# Reading a nanobody interface with a HesB family protein

The target is a HesB family protein from Cytophagales, or possibly one domain of it: MKLPLTVTSEALEATRQIIASKQIPKKYGLRIGIRGKGCAGSQQFLLGFDTATEQDHEYTLEGLPVYIDKAHLMYVIGLELAYETDDEGNQGFTFNNPKG

The starting binder is a 121-residue nanobody: QVQLVESGGGLVQAGGSLRLSCAASGFTFSVWRMEWYRQAPGKEREGVAEISPDGHGTRYADSVKGRFTISRDNAKNTVYLQMNSLKPEDTAVYYCNVQEGSGKGPGIGYWGQGTQVTVSA

A model of the two together, with the target as the first chain:
């Protein structure tokens, strides 16, 4: 399947560097989705290393396994996963929505 | 090597209790918020409870308030979820999670492989 969102070159490279530095096991891939509305009170994007479930669509991005829960697809389609430096000099991932 | 290992799941009858544990290693446990999530068959993964680094700030999903209690032991690098008055709707795989990072976007999260909780009617 074609990946339903854009992952910038910087975000992919950052992911690979984290995998190497944290020694993430090969059975893990990158999970992209939403946390839902639970204890946080509002919907938030989810990014992390996880193993696949039967509920996932599975993708490969330049050798990186990517997992997206089937129920989350409509919330992440068309977004951009980027890697940016914040106002305090900290680097981190962001989800950008080109529609605003 | 970041590692999160959940345990304590099982089969329990409605009205029963379970206590989940999540042993953490490979990061500075005491400075990060820890969270429990669950994923029921055919549903999205949802946040259940979260706990501040010092253990005093807690939040719960409305569906579990009054029944579930999150706690942590920073000396043992472990977070717990006490689940009381269990209902069949609580059936799910339960995952612990840490969000490592700072800034305004999502931090990159680390997930365990989960522990199954099954509540029979």
């Amino acid at each position: 399947m074609k990946l339903p969102l854009t992952v910038t070159s910087e975000a992919l490279e950052a992911t690979r560097q984290i995998i190497a530095s944290k020694q993430i096991p090969k059975k893990y891939g990158l999970r992209i989705g939403i946390r839902g509305k639970g204890c946080a009170g509002s919907q938030q994007f989810l990014l992390g290393f996880d193993t696949a479930t039967e509920q996932d669509h599975e993708y490969t991005l330049e050798g990186l396994p990517v997992y997206i829960d089937k129920a989350h697809l409509m919330y992440v389609i068309g977004l951009e996963l980027a890697y940016e430096t914040d106002d305090e000099g900290n680097q981190g991932f962001t989800f950008n929505n080109p529609k605003g | 090597q970041v590692q999160l290992v959940e345990s304590g799941g099982g089969l329990v009858q409605a009205g029963g209790s379970l206590r989940l544990s999540c042993a953490a290693s490979g990061f500075t446990f005491s400075v990060w918020r820890m969270e429990w999530y669950r994923q029921a068959p055919g549903k999205e993964r949802e946040g259940v409870a979260e706990i501040s680094p010092d253990g005093h700030g807690t939040r719960y999903a409305d569906s579990v308030k009054g029944r579930f209690t999150i706690s942590r032991d920073n000396a043992k690098n472990t977070v717990y979820l006490q689940m009381n008055s269990l209902k069949p709707e609580d059936t799910a795989v339960y995952y612990c999670n840490v969000q490592e990072g700072s800034g305004k976007g999502p931090g990159i999260g680390y997930w365990g492989q989960g522990t199954q909780v099954t509540v029979s009617a």

The site includes target strands spanning Phe45 to Asp50 and Asn90 to Phe95, helical residues such as Lys22, and loops carrying Ile24, Arg35 and Cys39. Numbering is sequential along each chain and follows no antibody scheme.

All structures and binding outcomes here are computational predictions, not measurements, and only experiments could confirm them. Each mutant is compared with the baseline, the best design up to that point. The first baseline is the starting nanobody, which the model cannot place reliably on the target.

## 1. Isoleucine 108 to asparagine

Changing isoleucine 108 to asparagine, in the binder's CDR3 loop, gives a mutant that ranks lower. A hydrophobic side chain becomes polar, but neither design has a dependable pose, so contacts cannot explain the difference.

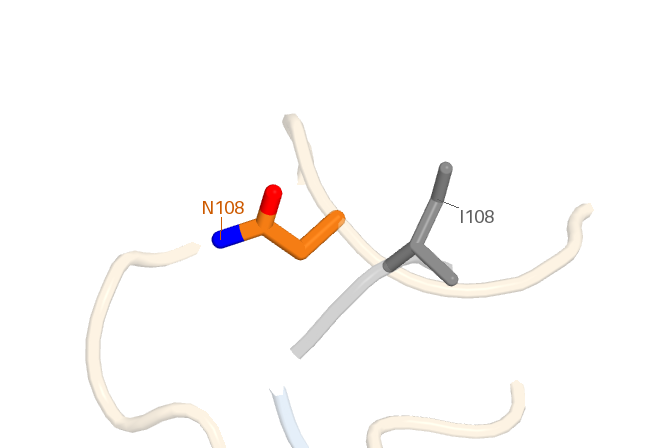
Isoleucine 108 to asparagine, with the old binder laid onto the new pose, the old side chain gray and the new one orange; target residues, blue in these close-ups, are too distant to appear. Each close-up shows one of several predicted models, with close polar atoms joined by dashes; the discussion ignores those that don't recur across predictions.

## 2. Isoleucine 108 to valine

The mutation of isoleucine 108 to valine is disfavored by the calculation. Valine keeps the branched, oily character with one carbon fewer. Placement remains uncertain, and the starting sequence stays as the baseline.

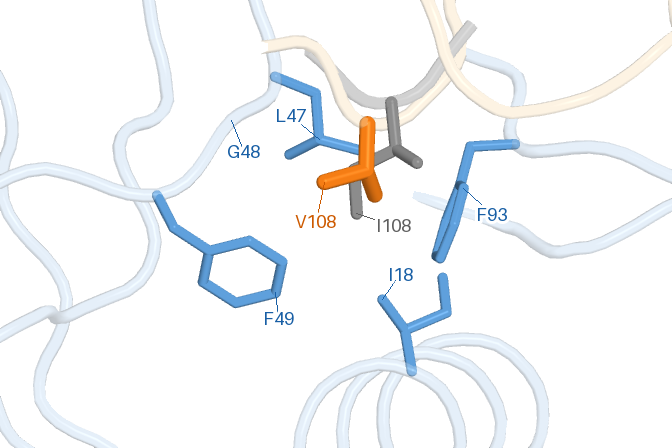
Isoleucine 108 to valine, with target Ile18, Leu47, Phe49 and Phe93.

## 3. Glycine 107 to proline

With glycine 107 changed to proline in CDR3, the nanobody is expected to be a much stronger binder. A credible pose appears, yet Pro107 only grazes target Leu47. Glycine allows many backbone conformations and proline few, so the gain may come from holding the loop in a suitable shape. This mutant becomes the baseline.

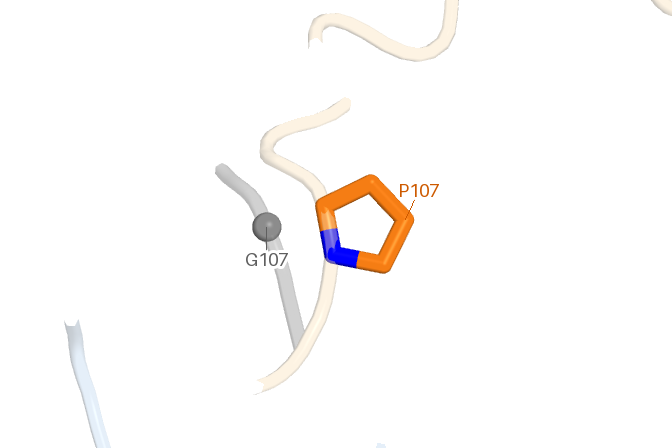
Glycine 107 to proline, with no target residue near enough to draw.

## 4. Lysine 104 to proline

Mutating lysine 104 to proline, also in CDR3, makes the modelled interface deteriorate. The lysine lies against target Glu84, Asn90, Gln91, Gly92 and Thr94. Proline keeps the middle three and adds Asp86 but loses Glu84 and Thr94, while binder Glu44 leaves target Ala71. A long, positive side chain probably suits this acidic neighborhood better.

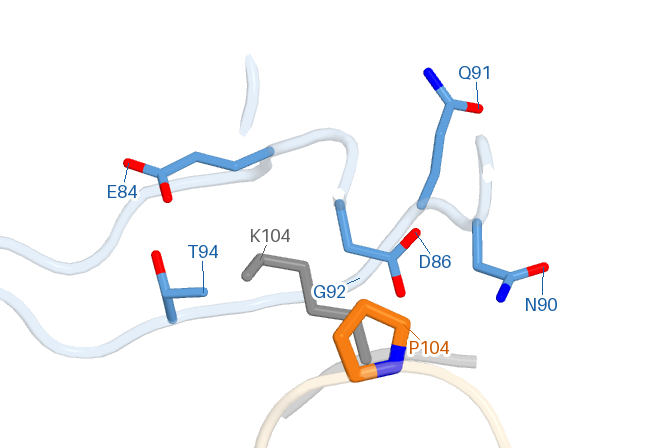
Lysine 104 to proline, with target Glu84, Asp86, Asn90 to Gly92, and Thr94.

## 5. Isoleucine 108 to methionine

The isoleucine 108 to methionine mutant is far less likely to bind, by the model. In the baseline, Ile108 rests on a hydrophobic patch of target Leu47, Phe49 and Phe93; with methionine, no reliable pose remains. All three replacements fall short, suggesting that isoleucine's size and shape matter along with its hydrophobicity.

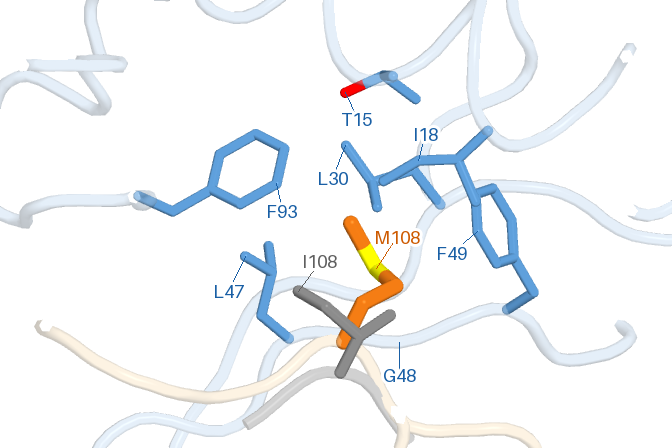
Isoleucine 108 to methionine, with target Ile18, Leu47, Phe49 and Phe93 among the residues drawn.

## 6. Tyrosine 110 to glutamine

Replacing the CDR3 residue tyrosine 110 with glutamine ranks far lower. The tyrosine sits against target Ile24 and Phe49, whereas the mutant cannot be docked with confidence. A flexible, polar amide is probably a poor substitute for a ring on this nonpolar surface.

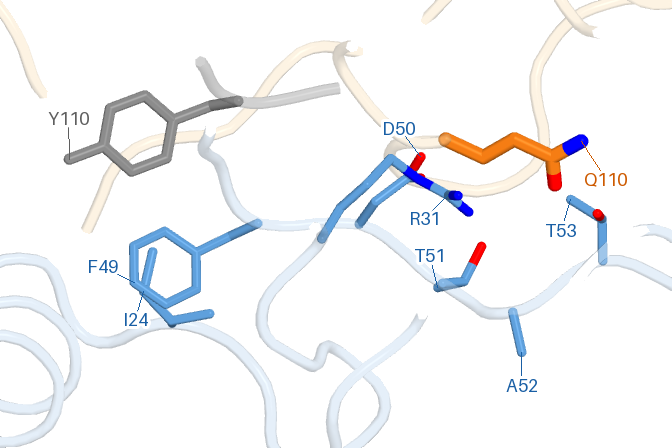
Tyrosine 110 to glutamine, laid onto the earlier design's pose, with target Ile24, Arg31, Phe49 and Asp50 among its neighbors.

## 7. Glycine 47 to serine

In the framework, glycine 47 to serine is heavily disfavored by the calculation. The glycine brushes target Lys37, Gly38 and Cys39; serine settles against Cys39 and forms a backbone hydrogen bond with it.

Elsewhere, binder Glu44 trades target Ala71 and His72 for a hydrogen bond to Gln43, and binder Lys104 loses its packing on target Glu84. Binder Gln1 and Tyr37 gain contacts with target Pro25 and Arg35, respectively. The local gain seems to come with a less favorable seating of the whole nanobody.

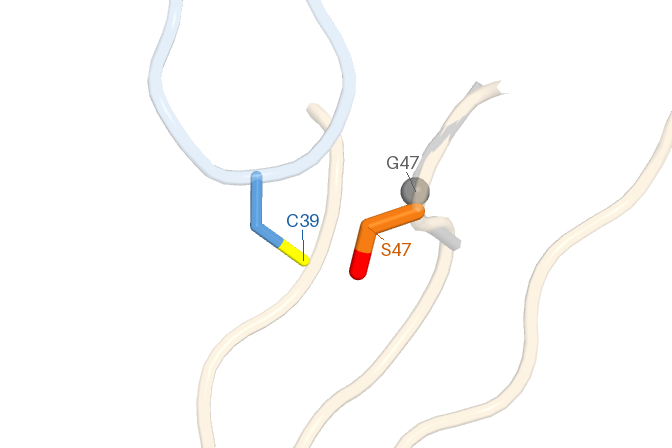
Glycine 47 to serine beside target Cys39, with the old binder laid onto the new pose.

## 8. Proline 107 to methionine

Changing proline 107 to methionine gives what is expected to be a much weaker binder. The light touch on target Leu47 gives way to an uncertain pose. So small a contact hardly explains this, which supports the idea that proline acts through the backbone.

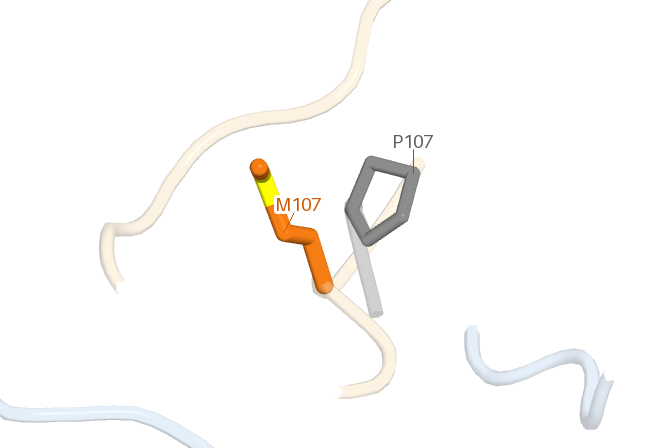
Proline 107 to methionine, with no target residue within drawing range.

## 9. Glycine 47 to leucine

When glycine 47 becomes leucine, the modelled interface deteriorates. Leucine just reaches target Arg35, replacing glycine's faint contacts with target Lys37 to Cys39. Binder Tyr37 loses its hydrogen bond to Arg35, and binder Glu50 and Ala61 come away from target Cys39 and Gly38. Both polar and nonpolar replacements fare worse, so this target loop may need the room that glycine leaves.

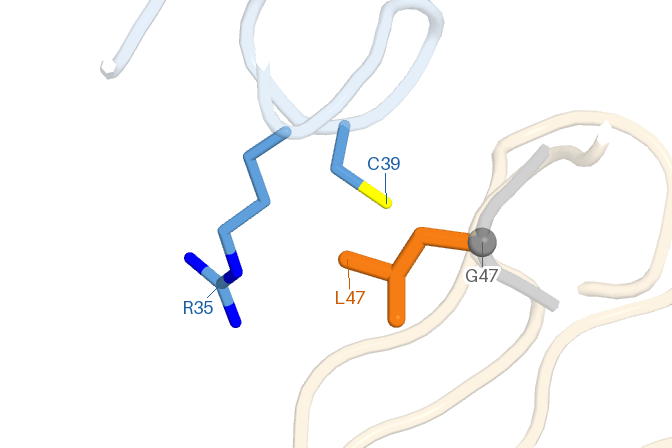
Glycine 47 to leucine, with target Arg35 and Cys39.

## 10. Tyrosine 110 to phenylalanine

The tyrosine 110 to phenylalanine mutant ranks higher. The ring keeps target Ile24 and Phe49 and now also meets Pro25 and Tyr28, while binder Lys104 picks up target Asp86. Removing the hydroxyl plausibly lets the ring nestle more fully into a hydrophobic corner. The mutation joins Pro107 in the baseline.

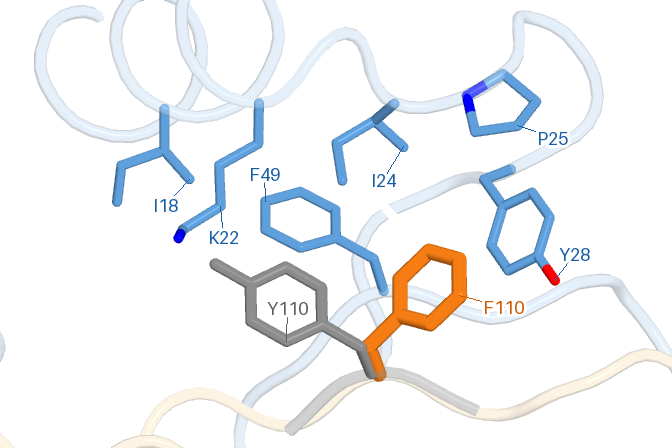
Tyrosine 110 to phenylalanine, with target Ile18, Lys22, Ile24, Pro25, Tyr28 and Phe49.

## 11. Alanine 49 to tryptophan

Mutating the framework's alanine 49 to tryptophan leaves the ranking about the same. Both residues merely skim target Cys39, so the large ring adds no real interface. The baseline keeps alanine.

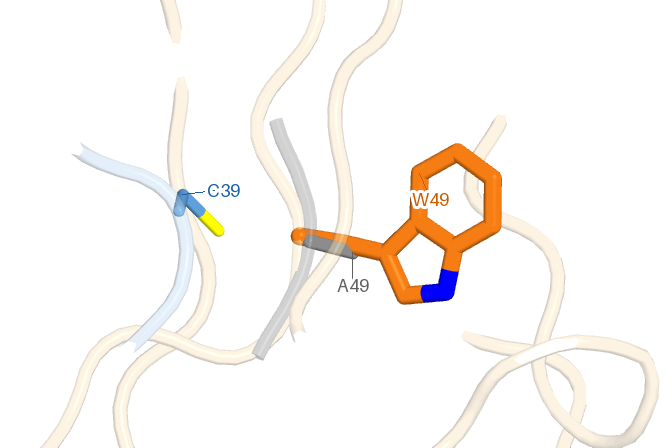
Alanine 49 to tryptophan, with target Cys39.

## 12. Serine 102 to methionine

Serine 102 to methionine, in CDR3, is favored by the calculation. Serine makes only glancing contact with target Gln91, while methionine lies against Gly92 and Phe93. Binder Lys104 gains a backbone hydrogen bond with target Gln91, though it no longer packs against target Glu84. The longer, nonpolar side chain probably helps secure the loop along this strand. Met102 is carried forward in the new baseline.

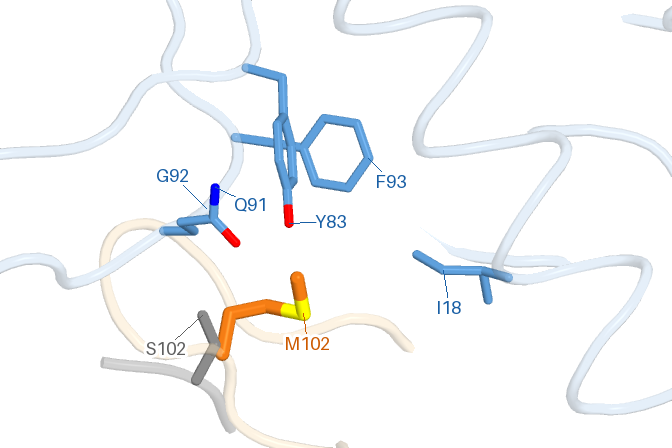
Serine 102 to methionine, with target Ile18, Tyr83, Gln91, Gly92 and Phe93.

## 13. Alanine 49 to tyrosine

With alanine 49 changed to tyrosine, the nanobody is less likely to bind, by the model. Contact with target Cys39 stays marginal. Binder Glu50 gains a salt bridge with target Arg35, but binder Met102 leaves target Phe93, the new backbone bond to target Gln91 breaks, and binder Gln113 leaves target Lys27. The effect looks indirect, and bulk alone cannot explain it, since tryptophan is tolerated on the previous baseline.

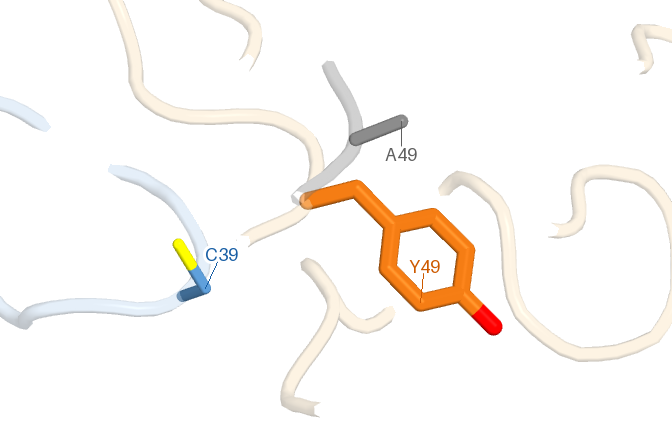
Alanine 49 to tyrosine, with target Cys39.

## 14. Phenylalanine 110 to valine

The mutation of phenylalanine 110 to valine ranks far lower. The ring spans target Ile24, Pro25, Tyr28 and Phe49, and without it the model finds no trustworthy pose. Valine is hydrophobic but probably too short to fill that space.

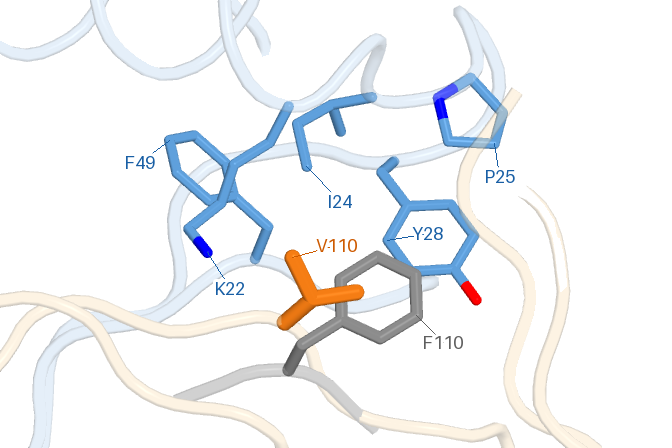
Phenylalanine 110 to valine, with target Lys22, Ile24, Pro25, Tyr28 and Phe49.

## 15. Glycine 109 to tyrosine

Changing glycine 109 to tyrosine in CDR3 leaves predicted binding essentially unchanged. Both residues make backbone hydrogen bonds with target Leu47 and Phe49. Tyrosine adds a hydrogen bond to target Arg35 and covers target Leu46, and binder Glu50 forms a salt bridge with Arg35. However, binder Trp111 loses Leu46, so gains and losses may cancel. Glycine stays.

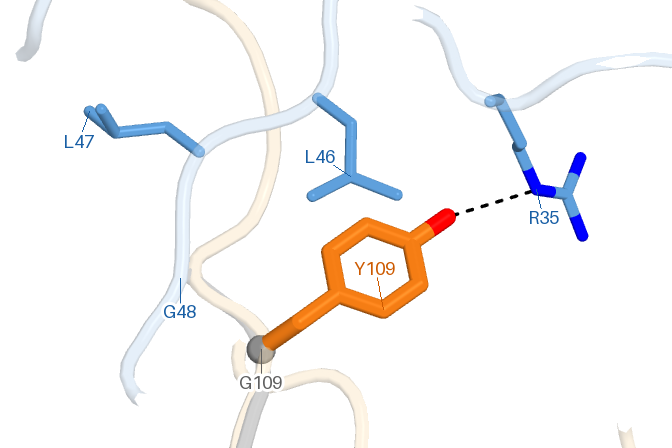
Glycine 109 to tyrosine, with target Arg35, Leu46, Leu47 and Gly48.

## 16. Phenylalanine 110 to tyrosine

Returning phenylalanine 110 to tyrosine is strongly disfavored by the calculation. The packing on target Ile24, Pro25, Tyr28 and Phe49 gives way to an unreliable pose. The direction agrees with mutant 10, but the effect is larger, and tyrosine does support a pose in the earlier Ser102 background. The contacts do not explain that difference.

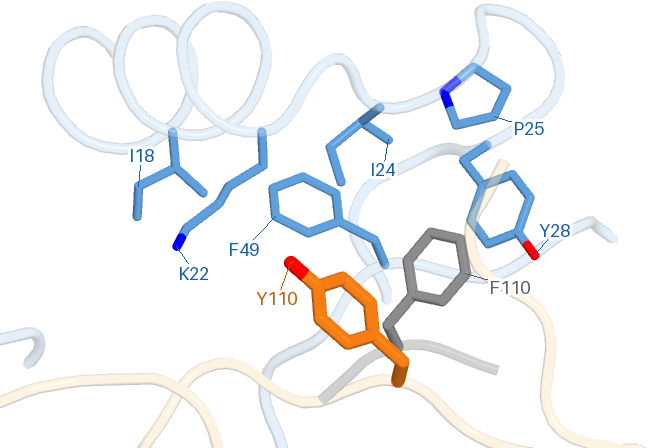
Phenylalanine 110 to tyrosine, with target Ile18, Lys22, Ile24, Pro25, Tyr28 and Phe49.

## 17. Glutamate 100 to glutamine

The glutamate 100 to glutamine mutant is expected to be a far weaker binder. This CDR3 glutamate forms a salt bridge with target Lys22, and the mutant has no well-defined placement. Glutamine is nearly the same shape but neutral, which points to the charge as the important feature.

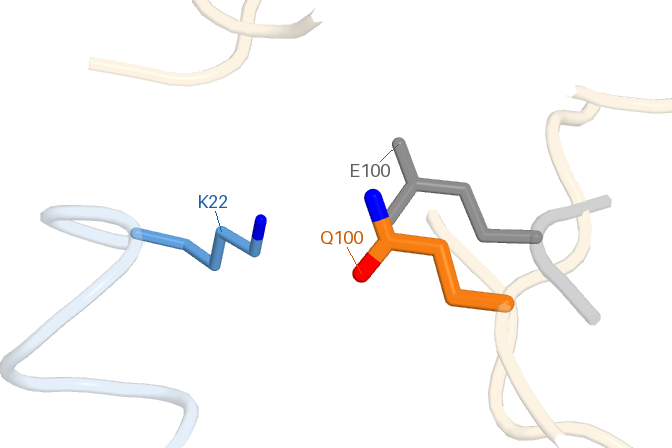
Glutamate 100 to glutamine, with target Lys22.

## 18. Glutamine 99 to glutamate

With glutamine 99 changed to glutamate in CDR3, the modelled interface deteriorates sharply. A hydrogen bond to target Arg35 becomes a salt bridge, and binder Tyr37 and Arg45 gain contacts with target Arg35 and Gly36, respectively. But binder Glu44 switches from target His72 to Gln43, binder Glu50 leaves target Cys39, and binder Met102 leaves target Phe93. Binder Glu35 already pairs with Arg35 in the baseline, so another acid may crowd negative charge around one partner.

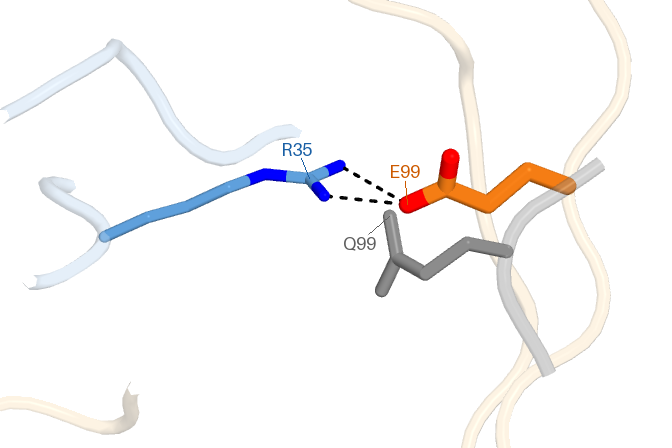
Glutamine 99 to glutamate, with target Arg35.

## 19. Proline 107 to arginine

Mutating proline 107 to arginine makes the nanobody much less likely to bind, by the model. Like proline, arginine scarcely meets target Leu47. Binder Pro106 and Ile108 gain target Phe93 and Ile18, respectively, but binder Met102 loses Phe93, binder Lys104 loses its backbone bond to target Gln91, and binder Gln113 loses target Lys27. This reshuffling again suggests that proline sets the loop's shape. The baseline is unchanged.

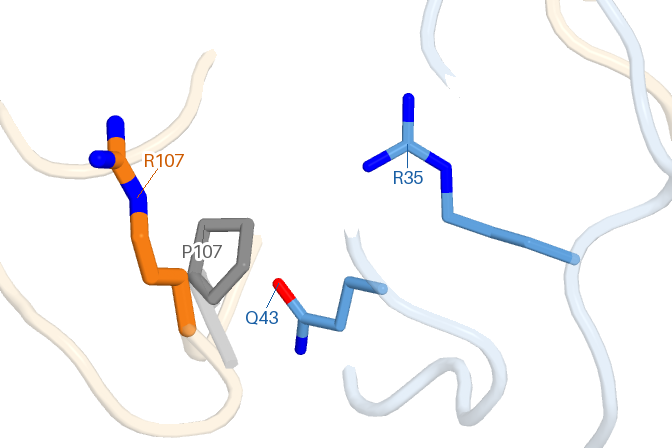
Proline 107 to arginine, with target Arg35 and Gln43.

## The best design

The best design overall is mutant 12, which combines glycine 107 to proline, tyrosine 110 to phenylalanine and serine 102 to methionine. It ranks far higher than the start, and its interface is predicted with confidence.

Its sequence is: QVQLVESGGGLVQAGGSLRLSCAASGFTFSVWRMEWYRQAPGKEREGVAEISPDGHGTRYADSVKGRFTISRDNAKNTVYLQMNSLKPEDTAVYYCNVQEGMGKGPPIGFWGQGTQVTVSA

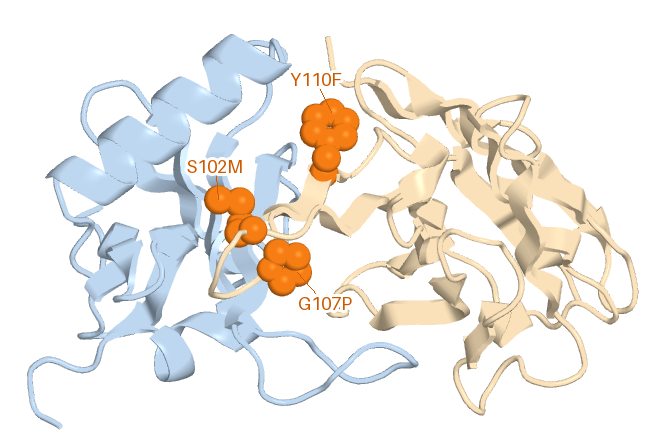
The final complex, with the target pale blue, the binder pale orange and the side chains that differ from the start as orange spheres.

## What this target wants from a binder

The predictions favor a CDR3 that pairs with the target's strands through its backbone. Binder Gly109 and the nearby framework residue Trp111 bond to the strand carrying target Leu47 and Phe49, while binder Gly103 and Lys104 bond to target Gln91. Proline is preferred at binder position 107, probably to shape this loop.

Around that backbone, the model favors closely fitted hydrophobic side chains: isoleucine at 108 for target Leu47, Phe49 and Phe93; phenylalanine at 110 for target Ile24, Pro25, Tyr28 and Phe49; and methionine at 102 for target Gly92 and Phe93. It also prefers glutamate at 100 opposite target Lys22, lysine at 104 beside target Glu84 and Asp86, and neutral glutamine at 99 by target Arg35.

The calculations advise against a side chain at binder position 47, an acid at 99, and smaller or more polar residues at 108 and 110. Aromatic bulk at 49 or 109 brings no predicted benefit, and a new hydrogen bond or salt bridge is not favored when it comes at the cost of established contacts elsewhere.